# Fitting a helical minibinder to a phasin

Let's begin with a methionine. It sits midway along a helical stretch of our target, a phasin family protein, with more methionines on either side. Their flexible, oily side chains form a hydrophobic strip, and against it we place a 92-residue minibinder.

The target sequence: MMNFDSTSKMSKEAMDSMLTTMSAMTKGFQQITAEATDYSKKSYEDSAAAVEKLVSAKSLDKAVEIQTEYAKTSYETFVAQATKMSELYADLAKEAYKPFEAAAAKVSS

The starting binder: SSYMAKLLSAVQDLVDAIEETVKRVKAIGIGKRLVLPVIRFIIDLLLRFAQALAANGDDDEYELARKILRLIRRLVRAVDDDDDDDDDDDDD

Structure prediction before any mutation:
Amino acid sequence: MMNFDSTSKMSKEAMDSMLTTMSAMTKGFQQITAEATDYSKKSYEDSAAAVEKLVSAKSLDKAVEIQTEYAKTSYETFVAQATKMSELYADLAKEAYKPFEAAAAKVSS
Amino acid sequence: SSYMAKLLSAVQDLVDAIEETVKRVKAIGIGKRLVLPVIRFIIDLLLRFAQALAANGDDDEYELARKILRLIRRLVRAVDDDDDDDDDDDDD
Repeated sequence: MMNFDSTSKMSKEAMDSMLTTMSAMTKGFQQITAEATDYSKKSYEDSAAAVEKLVSAKSLDKAVEIQTEYAKTSYETFVAQATKMSELYADLAKEAYKPFEAAAAKVSS
Repeated sequence: SSYMAKLLSAVQDLVDAIEETVKRVKAIGIGKRLVLPVIRFIIDLLLRFAQALAANGDDDEYELARKILRLIRRLVRAVDDDDDDDDDDDDD
């Protein structure tokens, strides 16, 4: 694409790139939302299971064991989720900047 | 202009998806810390798109930029909706 025509030259290529980016952003955001929803459901289910175990506990030692295991498992799940979300962020950011890189390379008055 | 309509529709779809996510996050009580950084990034991206359209486009692209800015304002309000300010239609 040559810069002989200084009017509206970013229009078609840049618009195509913007459209592609918007579609990728929508898909990536929907994926992030699905992961957050799945994590929320798992967290609820895990806490409910821990409560059921606590209600059945017959000793303080058993209750401490149940709470300790729940806290450990919950922390591990949280770290795994945060790692996955960070990767999704990075992928989204890489796709999002492509149109601006192309537009910046072609801007002229 | 077919690209203008498609781009506006794509931005509208993204804003709608974010608004729906914000409602669900508030309703089910998961920490919105998982999605807020992404939403802020998307708002910045949309602002940059609007600026590029307004700086480098013709009148049609300028009007698209204005429509995108209205959608951004809607999105910011939906994210920051902690009060009962509900006067966008009946205030006046």

Our methionine is M22. The binder's first helix follows the target from M15 past M22 to F29 and T33, while its second also reaches target Y89, A96 and F100. Every structure and binding effect here is computed, with nothing measured at the bench. Each step mutates the current lead, our best design so far, and is judged against it.

## Step 1: L7Y

We try L7Y in the first helix, and predicted affinity is lower. The leucine rests against target M15 and M18; with tyrosine, the binder has no reliable placement. A bulky ring with a polar tip may fit poorly between those methionines. We keep leucine.

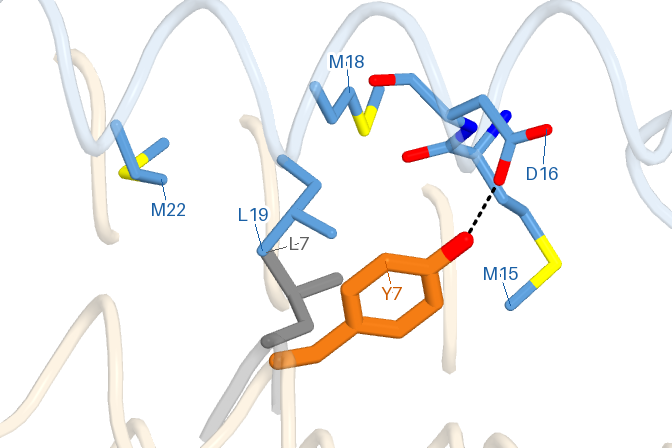
Binder L7Y, with the old side chain gray, the new one orange, and target residues including M15, M18 and L19 blue. The close-ups each come from a single predicted structure, whose polar contacts are dashed; a bond that most other predictions lack is treated as absent in the text.

## Step 2: L14F+I30H+V38G

L14F+I30H+V38G lowers predicted affinity. Originally, binder L14 meets target M25 and T26, loop residue I30 meets S40, and second-helix V38 meets F29, I32 and Y89. The variant's position is uncertain. Glycine removes packing surface and tends to weaken helices, but we can't separate its effect from the others.

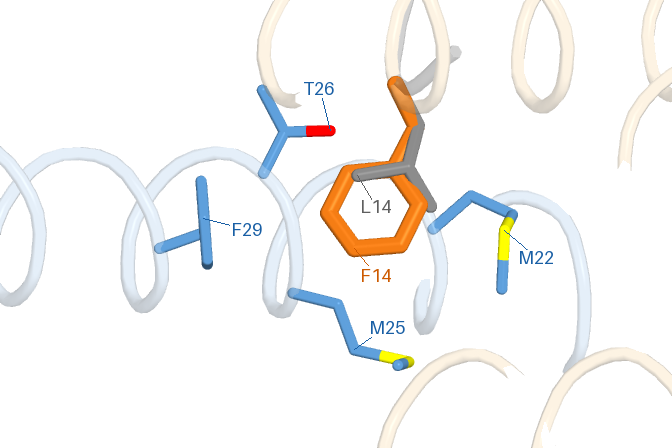
Binder L14F beside target M22, M25, T26 and F29.

## Step 3: L14M

With L14M alone, predicted affinity is again lower. Leucine's fit against target M25 and T26 gives way to an unresolved arrangement. Methionine is also hydrophobic, so perhaps what matters is leucine's branched, less flexible shape.

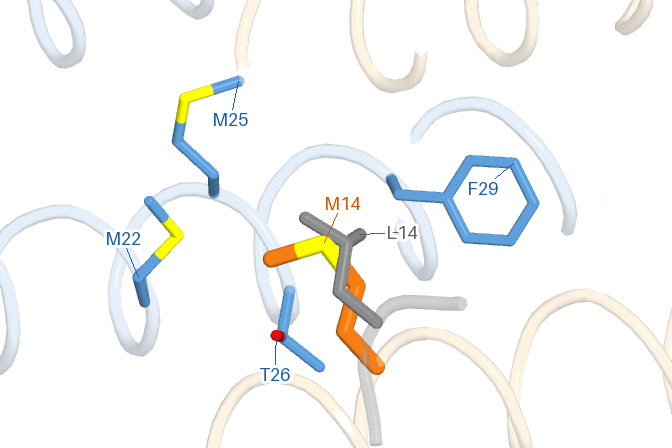
Binder L14M facing target M22, M25, T26 and F29.

## Step 4: L7V+L14M+F49L

Predicted affinity falls with L7V+L14M+F49L. Besides altering both first-helix leucines, this removes a second-helix ring that lies against target M18, T21, M22 and F100. No dependable complex emerges. The smaller side chains might leave gaps, although L14M is already unfavorable by itself.

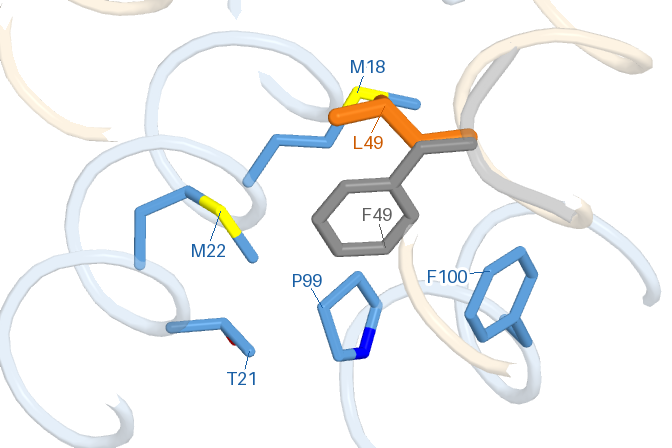
Binder F49L, laid onto the earlier design's pose, near target M18, T21, M22 and F100.

## Step 5: L14A+V38I+A52V

Next comes L14A+V38I+A52V, and predicted affinity is lower. We shrink the side chain facing target M25 and T26, enlarge the one facing F29, I32 and Y89, and enlarge another that only grazes M10 and M18. The new contacts can't be read reliably, so lost packing at binder position 14 is just one possible cause.

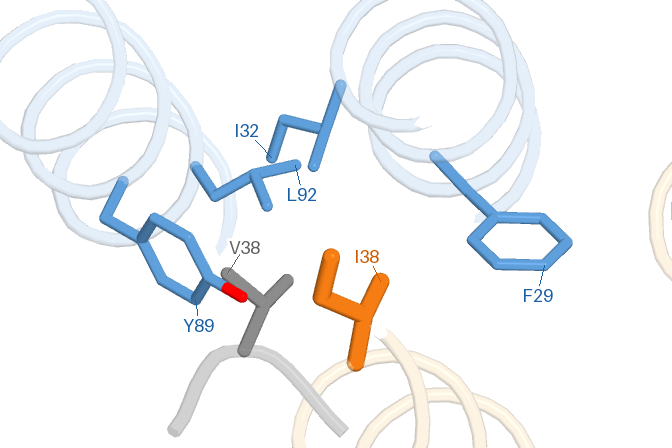
Binder V38I among target F29, I32, Y89 and L92.

## Step 6: L14Y

L14Y also gives lower predicted affinity. Where leucine nestles against target M25 and T26, tyrosine leaves the docking in doubt. Larger, smaller and more flexible replacements have now all appeared in losing variants, suggesting a preference for leucine's shape. The starting design remains the current lead.

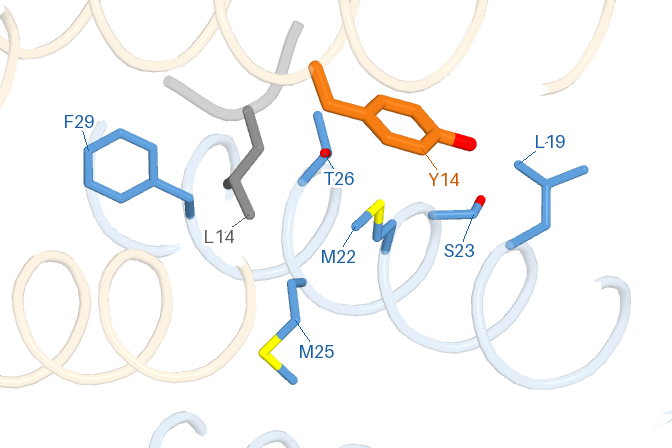
Binder L14Y with target residues including M22, M25, T26 and F29.

## Step 7: L34A+N56Y+E61K

With L34A+N56Y+E61K, predicted affinity is higher. In the second helix, position 34 loosens its contact with target A36, and position 56 does likewise with M10. In the third, lysine settles against target M15, which glutamate only brushed, plausibly using its longer hydrocarbon stem.

Elsewhere, binder L14 gains target M22, I30 gains T37 and V35 gains T33, while I39 loses F29. We can't credit any single mutation, and all three enter the current lead.

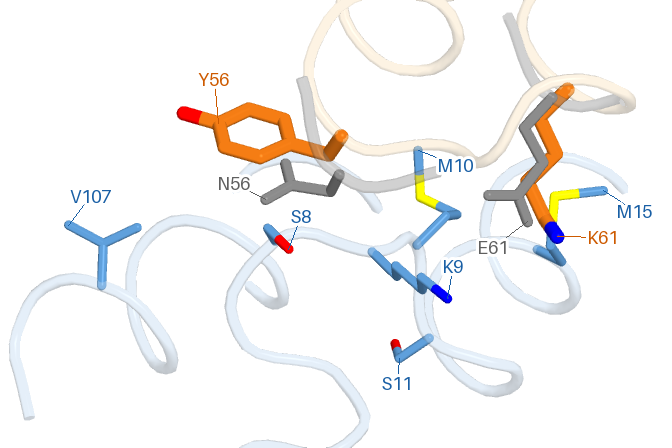
Binder N56Y and E61K near target M10, S11 and M15.

## Step 8: F49T

F49T takes predicted affinity lower. Threonine keeps target M18 and M22 but loses the ring's contacts with T21 and F100. Binder L14 also leaves target M22, although L45 picks it up and I39 regains F29. A short, polar side chain probably can't span this hydrophobic patch, and phenylalanine stays.

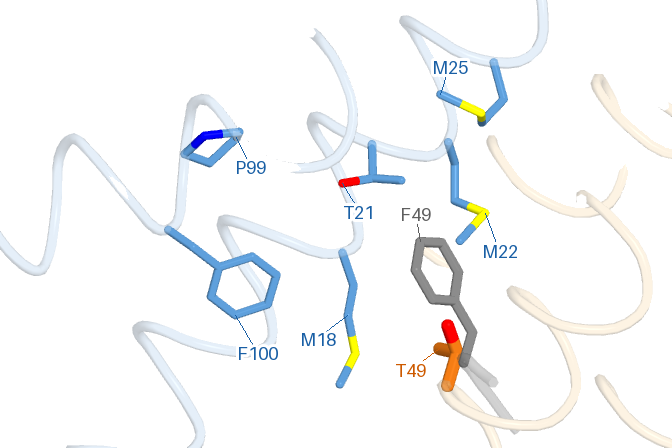
Binder F49T opposite target M18, T21, M22 and F100.

## Step 9: V11L

Now we make V11L, and predicted affinity is far lower. This first-helix valine sits on target M22; with leucine, no convincing binding mode appears. Notice how conservative the mutation looks. The likely lesson is that there is little spare room over that methionine.

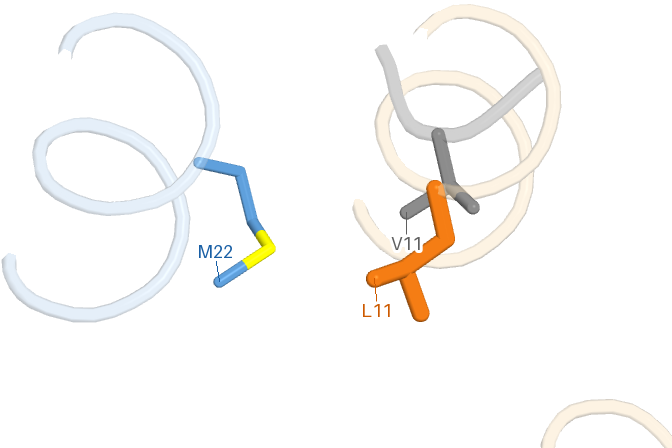
Binder V11L next to target M22.

## Step 10: V11M+I18Q+A34M

V11M+I18Q+A34M brings a steep drop in predicted affinity. In the current lead, V11 touches target M22, I18 touches F29, and A34 skims A36 and S40. The variant can't be placed with confidence. Crowding at position 11 would agree with V11L, and polar glutamine may suit the target's ring poorly, but neither effect is isolated.

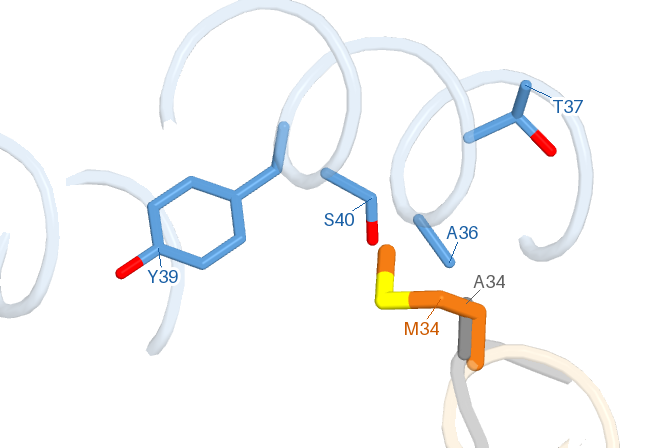
Binder A34M, laid onto the earlier design's pose, beside target A36, T37, Y39 and S40.

## Step 11: I18V+L46M+L53F

For I18V+L46M+L53F, predicted affinity is much lower. The original side chains contact target F29, M22 and M18, respectively, and we have no trustworthy geometry for their replacements. Everything stays hydrophobic, so oiliness alone seems insufficient on this strip.

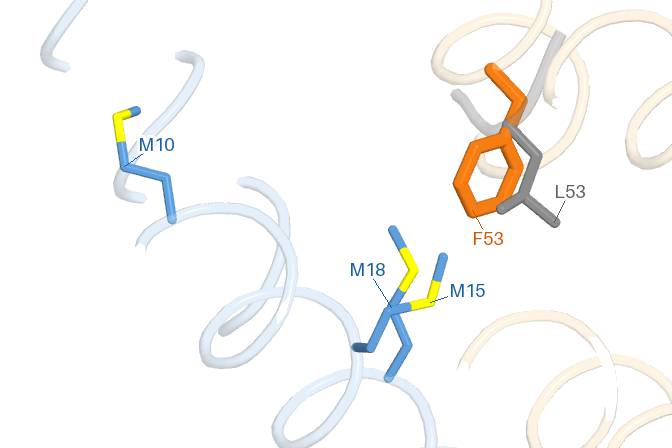
Binder L53F near target M10, M15 and M18.

## Step 12: I18V+F49Y+K61A

Predicted affinity comes out lower for I18V+F49Y+K61A. Valine still reaches target F29, and tyrosine keeps M18, M22 and F100 but loses T21. Alanine gives up M15. Binder V38 also loses a backbone hydrogen bond to target Y89, amid other gains and losses. The cause could be shared, and the step 7 design remains the current lead.

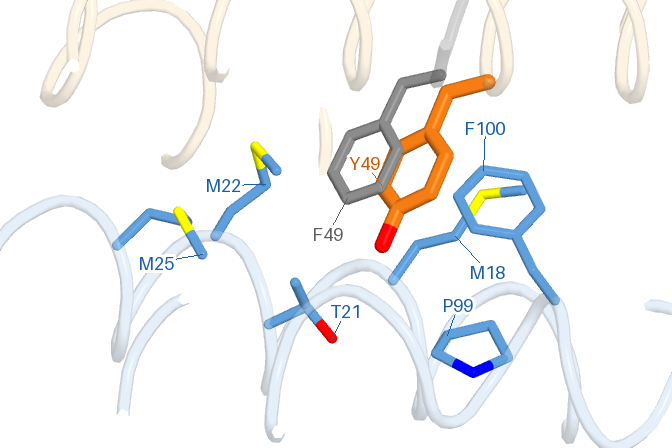
Binder F49Y among target M18, T21, M22 and F100.

## Step 13: V38I

V38I on its own yields higher predicted affinity. Like valine, isoleucine lies against target F29, I32 and Y89, with a backbone hydrogen bond to Y89. The unchanged partners don't explain the gain, though an extra carbon may fill the space better. We carry it forward, even though it belonged to a losing combination in step 5.

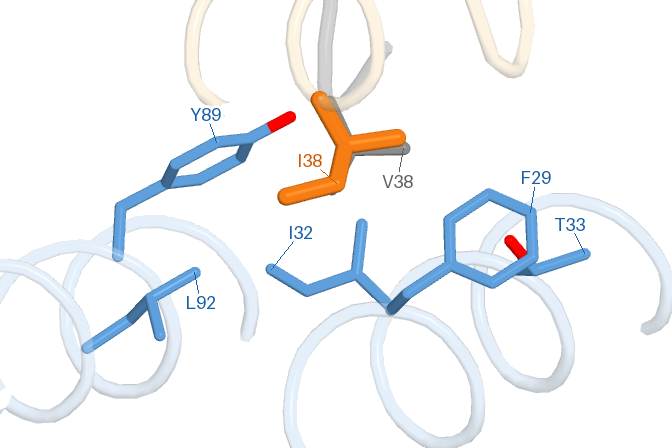
Binder V38I with target F29, I32, T33, Y89 and L92.

## Step 14: R48V

When we make R48V in the second helix, predicted affinity is lower. Both side chains touch target F100; elsewhere, binder L14 gains target M25 and Y3 loses L19. Arginine's long stem and positive charge may suit an aromatic neighbor better, and valine is less comfortable in helices. We keep arginine.

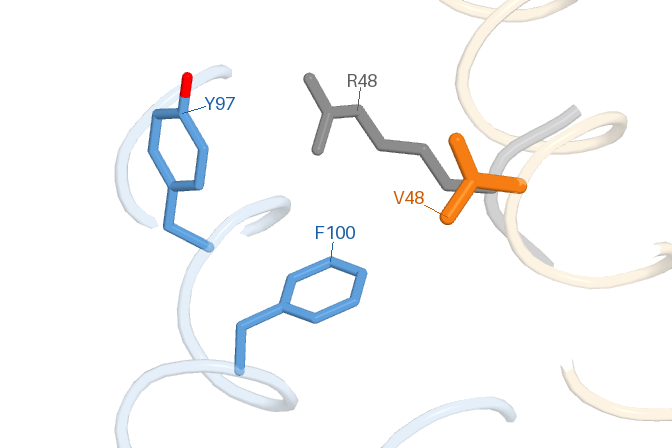
Binder R48V beside target Y97 and F100.

## Step 15: F41T

F41T, also in the second helix, raises predicted affinity. Phenylalanine contacts target L92, A93 and A96, whereas threonine meets A96, Y97 and F100, and the whole binder shifts. Binder Y3 gains a hydrogen bond to the backbone of target D16, L14 gains M25 and E20 gains T33. Among the losses, binder L7 leaves target M18 and I38 leaves F29.

Removing the ring may let the helices settle more favorably. This becomes the current lead.

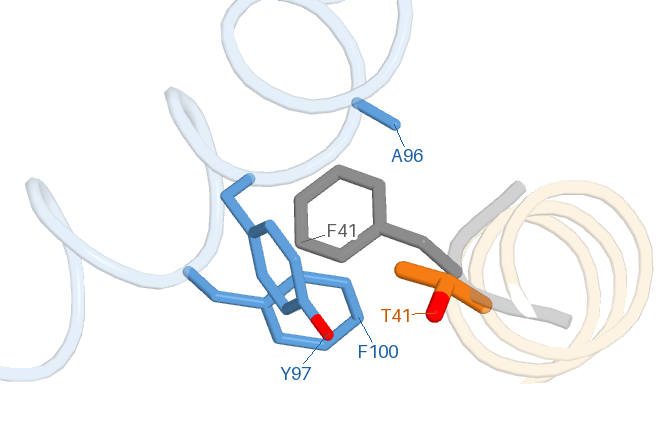
Binder F41T, with the old binder laid onto the new pose, near target A96, Y97 and F100.

## Step 16: A52H

A52H leaves predicted affinity essentially unchanged. Neither alanine nor histidine makes lasting contact with the target from this second-helix position, which probably explains the indifference. Alanine stays.

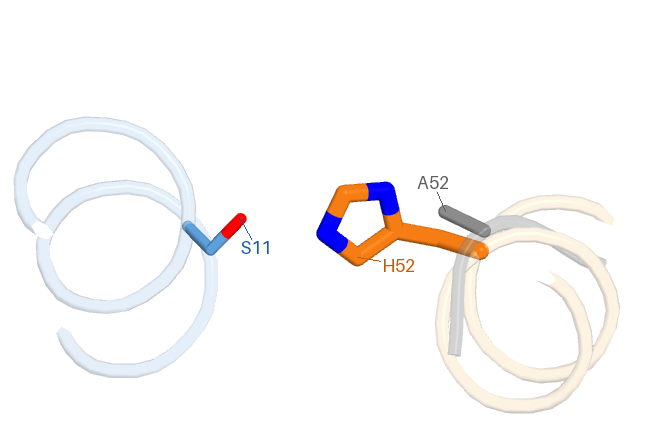
Binder A52H with target S11.

## Step 17: A10E

With A10E in the first helix, predicted affinity is about the same. Glutamate retains target M22 and adds L19, and binder Y56 gains M10. However, binder M4 and L7 lose target M15, and D44 loses F100. These changes may cancel, and the mutation isn't kept.

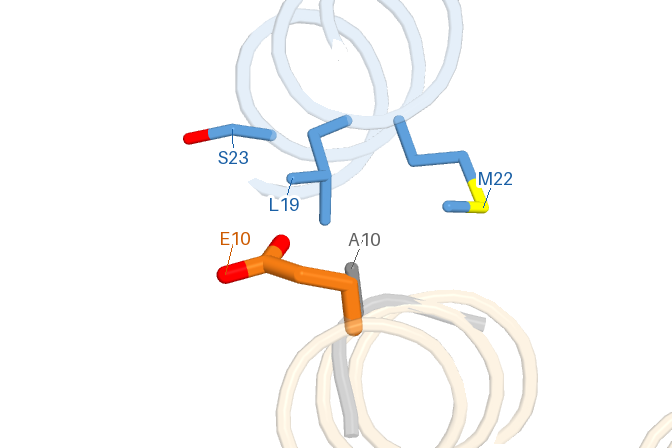
Binder A10E alongside target L19, M22 and S23.

## L34A+V38I+F41T+N56Y+E61K together

Our best design is the one from step 15, with these five mutations and far higher predicted affinity than the start.

Its sequence: SSYMAKLLSAVQDLVDAIEETVKRVKAIGIGKRAVLPIIRTIIDLLLRFAQALAAYGDDDKYELARKILRLIRRLVRAVDDDDDDDDDDDDD

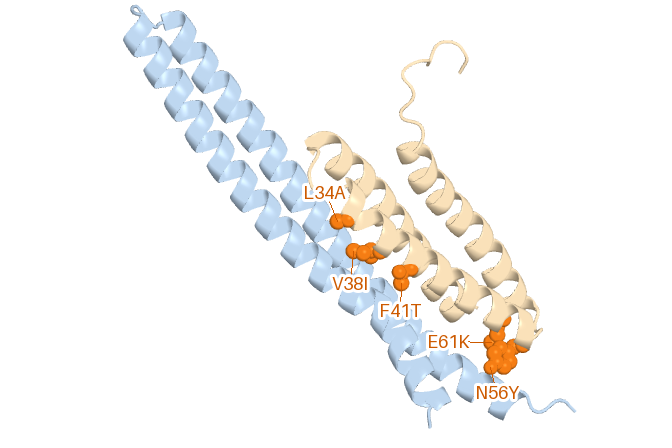
The final complex, with the target pale blue, the binder pale orange, and side chains that differ from the start as orange spheres.

So what does this target want? Along the binder's first helix, the predictions favor closely sized aliphatic side chains: L7 against target M15 and L19, V11 against M22, and L14 across M22, M25, T26 and F29. Binder I18 also covers F29, though it is never varied alone. Hydrogen bonds flank this strip, from binder Y3 to target D16 and from binder T21 to target T33.

On the second helix, they favor isoleucine at 38 against target Y89, L92 and A93, a small threonine at 41 near A96, arginine at 48 beside F100, and phenylalanine at 49 by M15 and M18. Binder A34, Y56 and K61 are supported only as a group.

The predictions argue against tyrosine at binder position 7, a longer side chain at 11, replacing leucine at 14, or short, branched residues at 48 and 49. Above all, they favor a snug hydrophobic fit that avoids crowding target M22.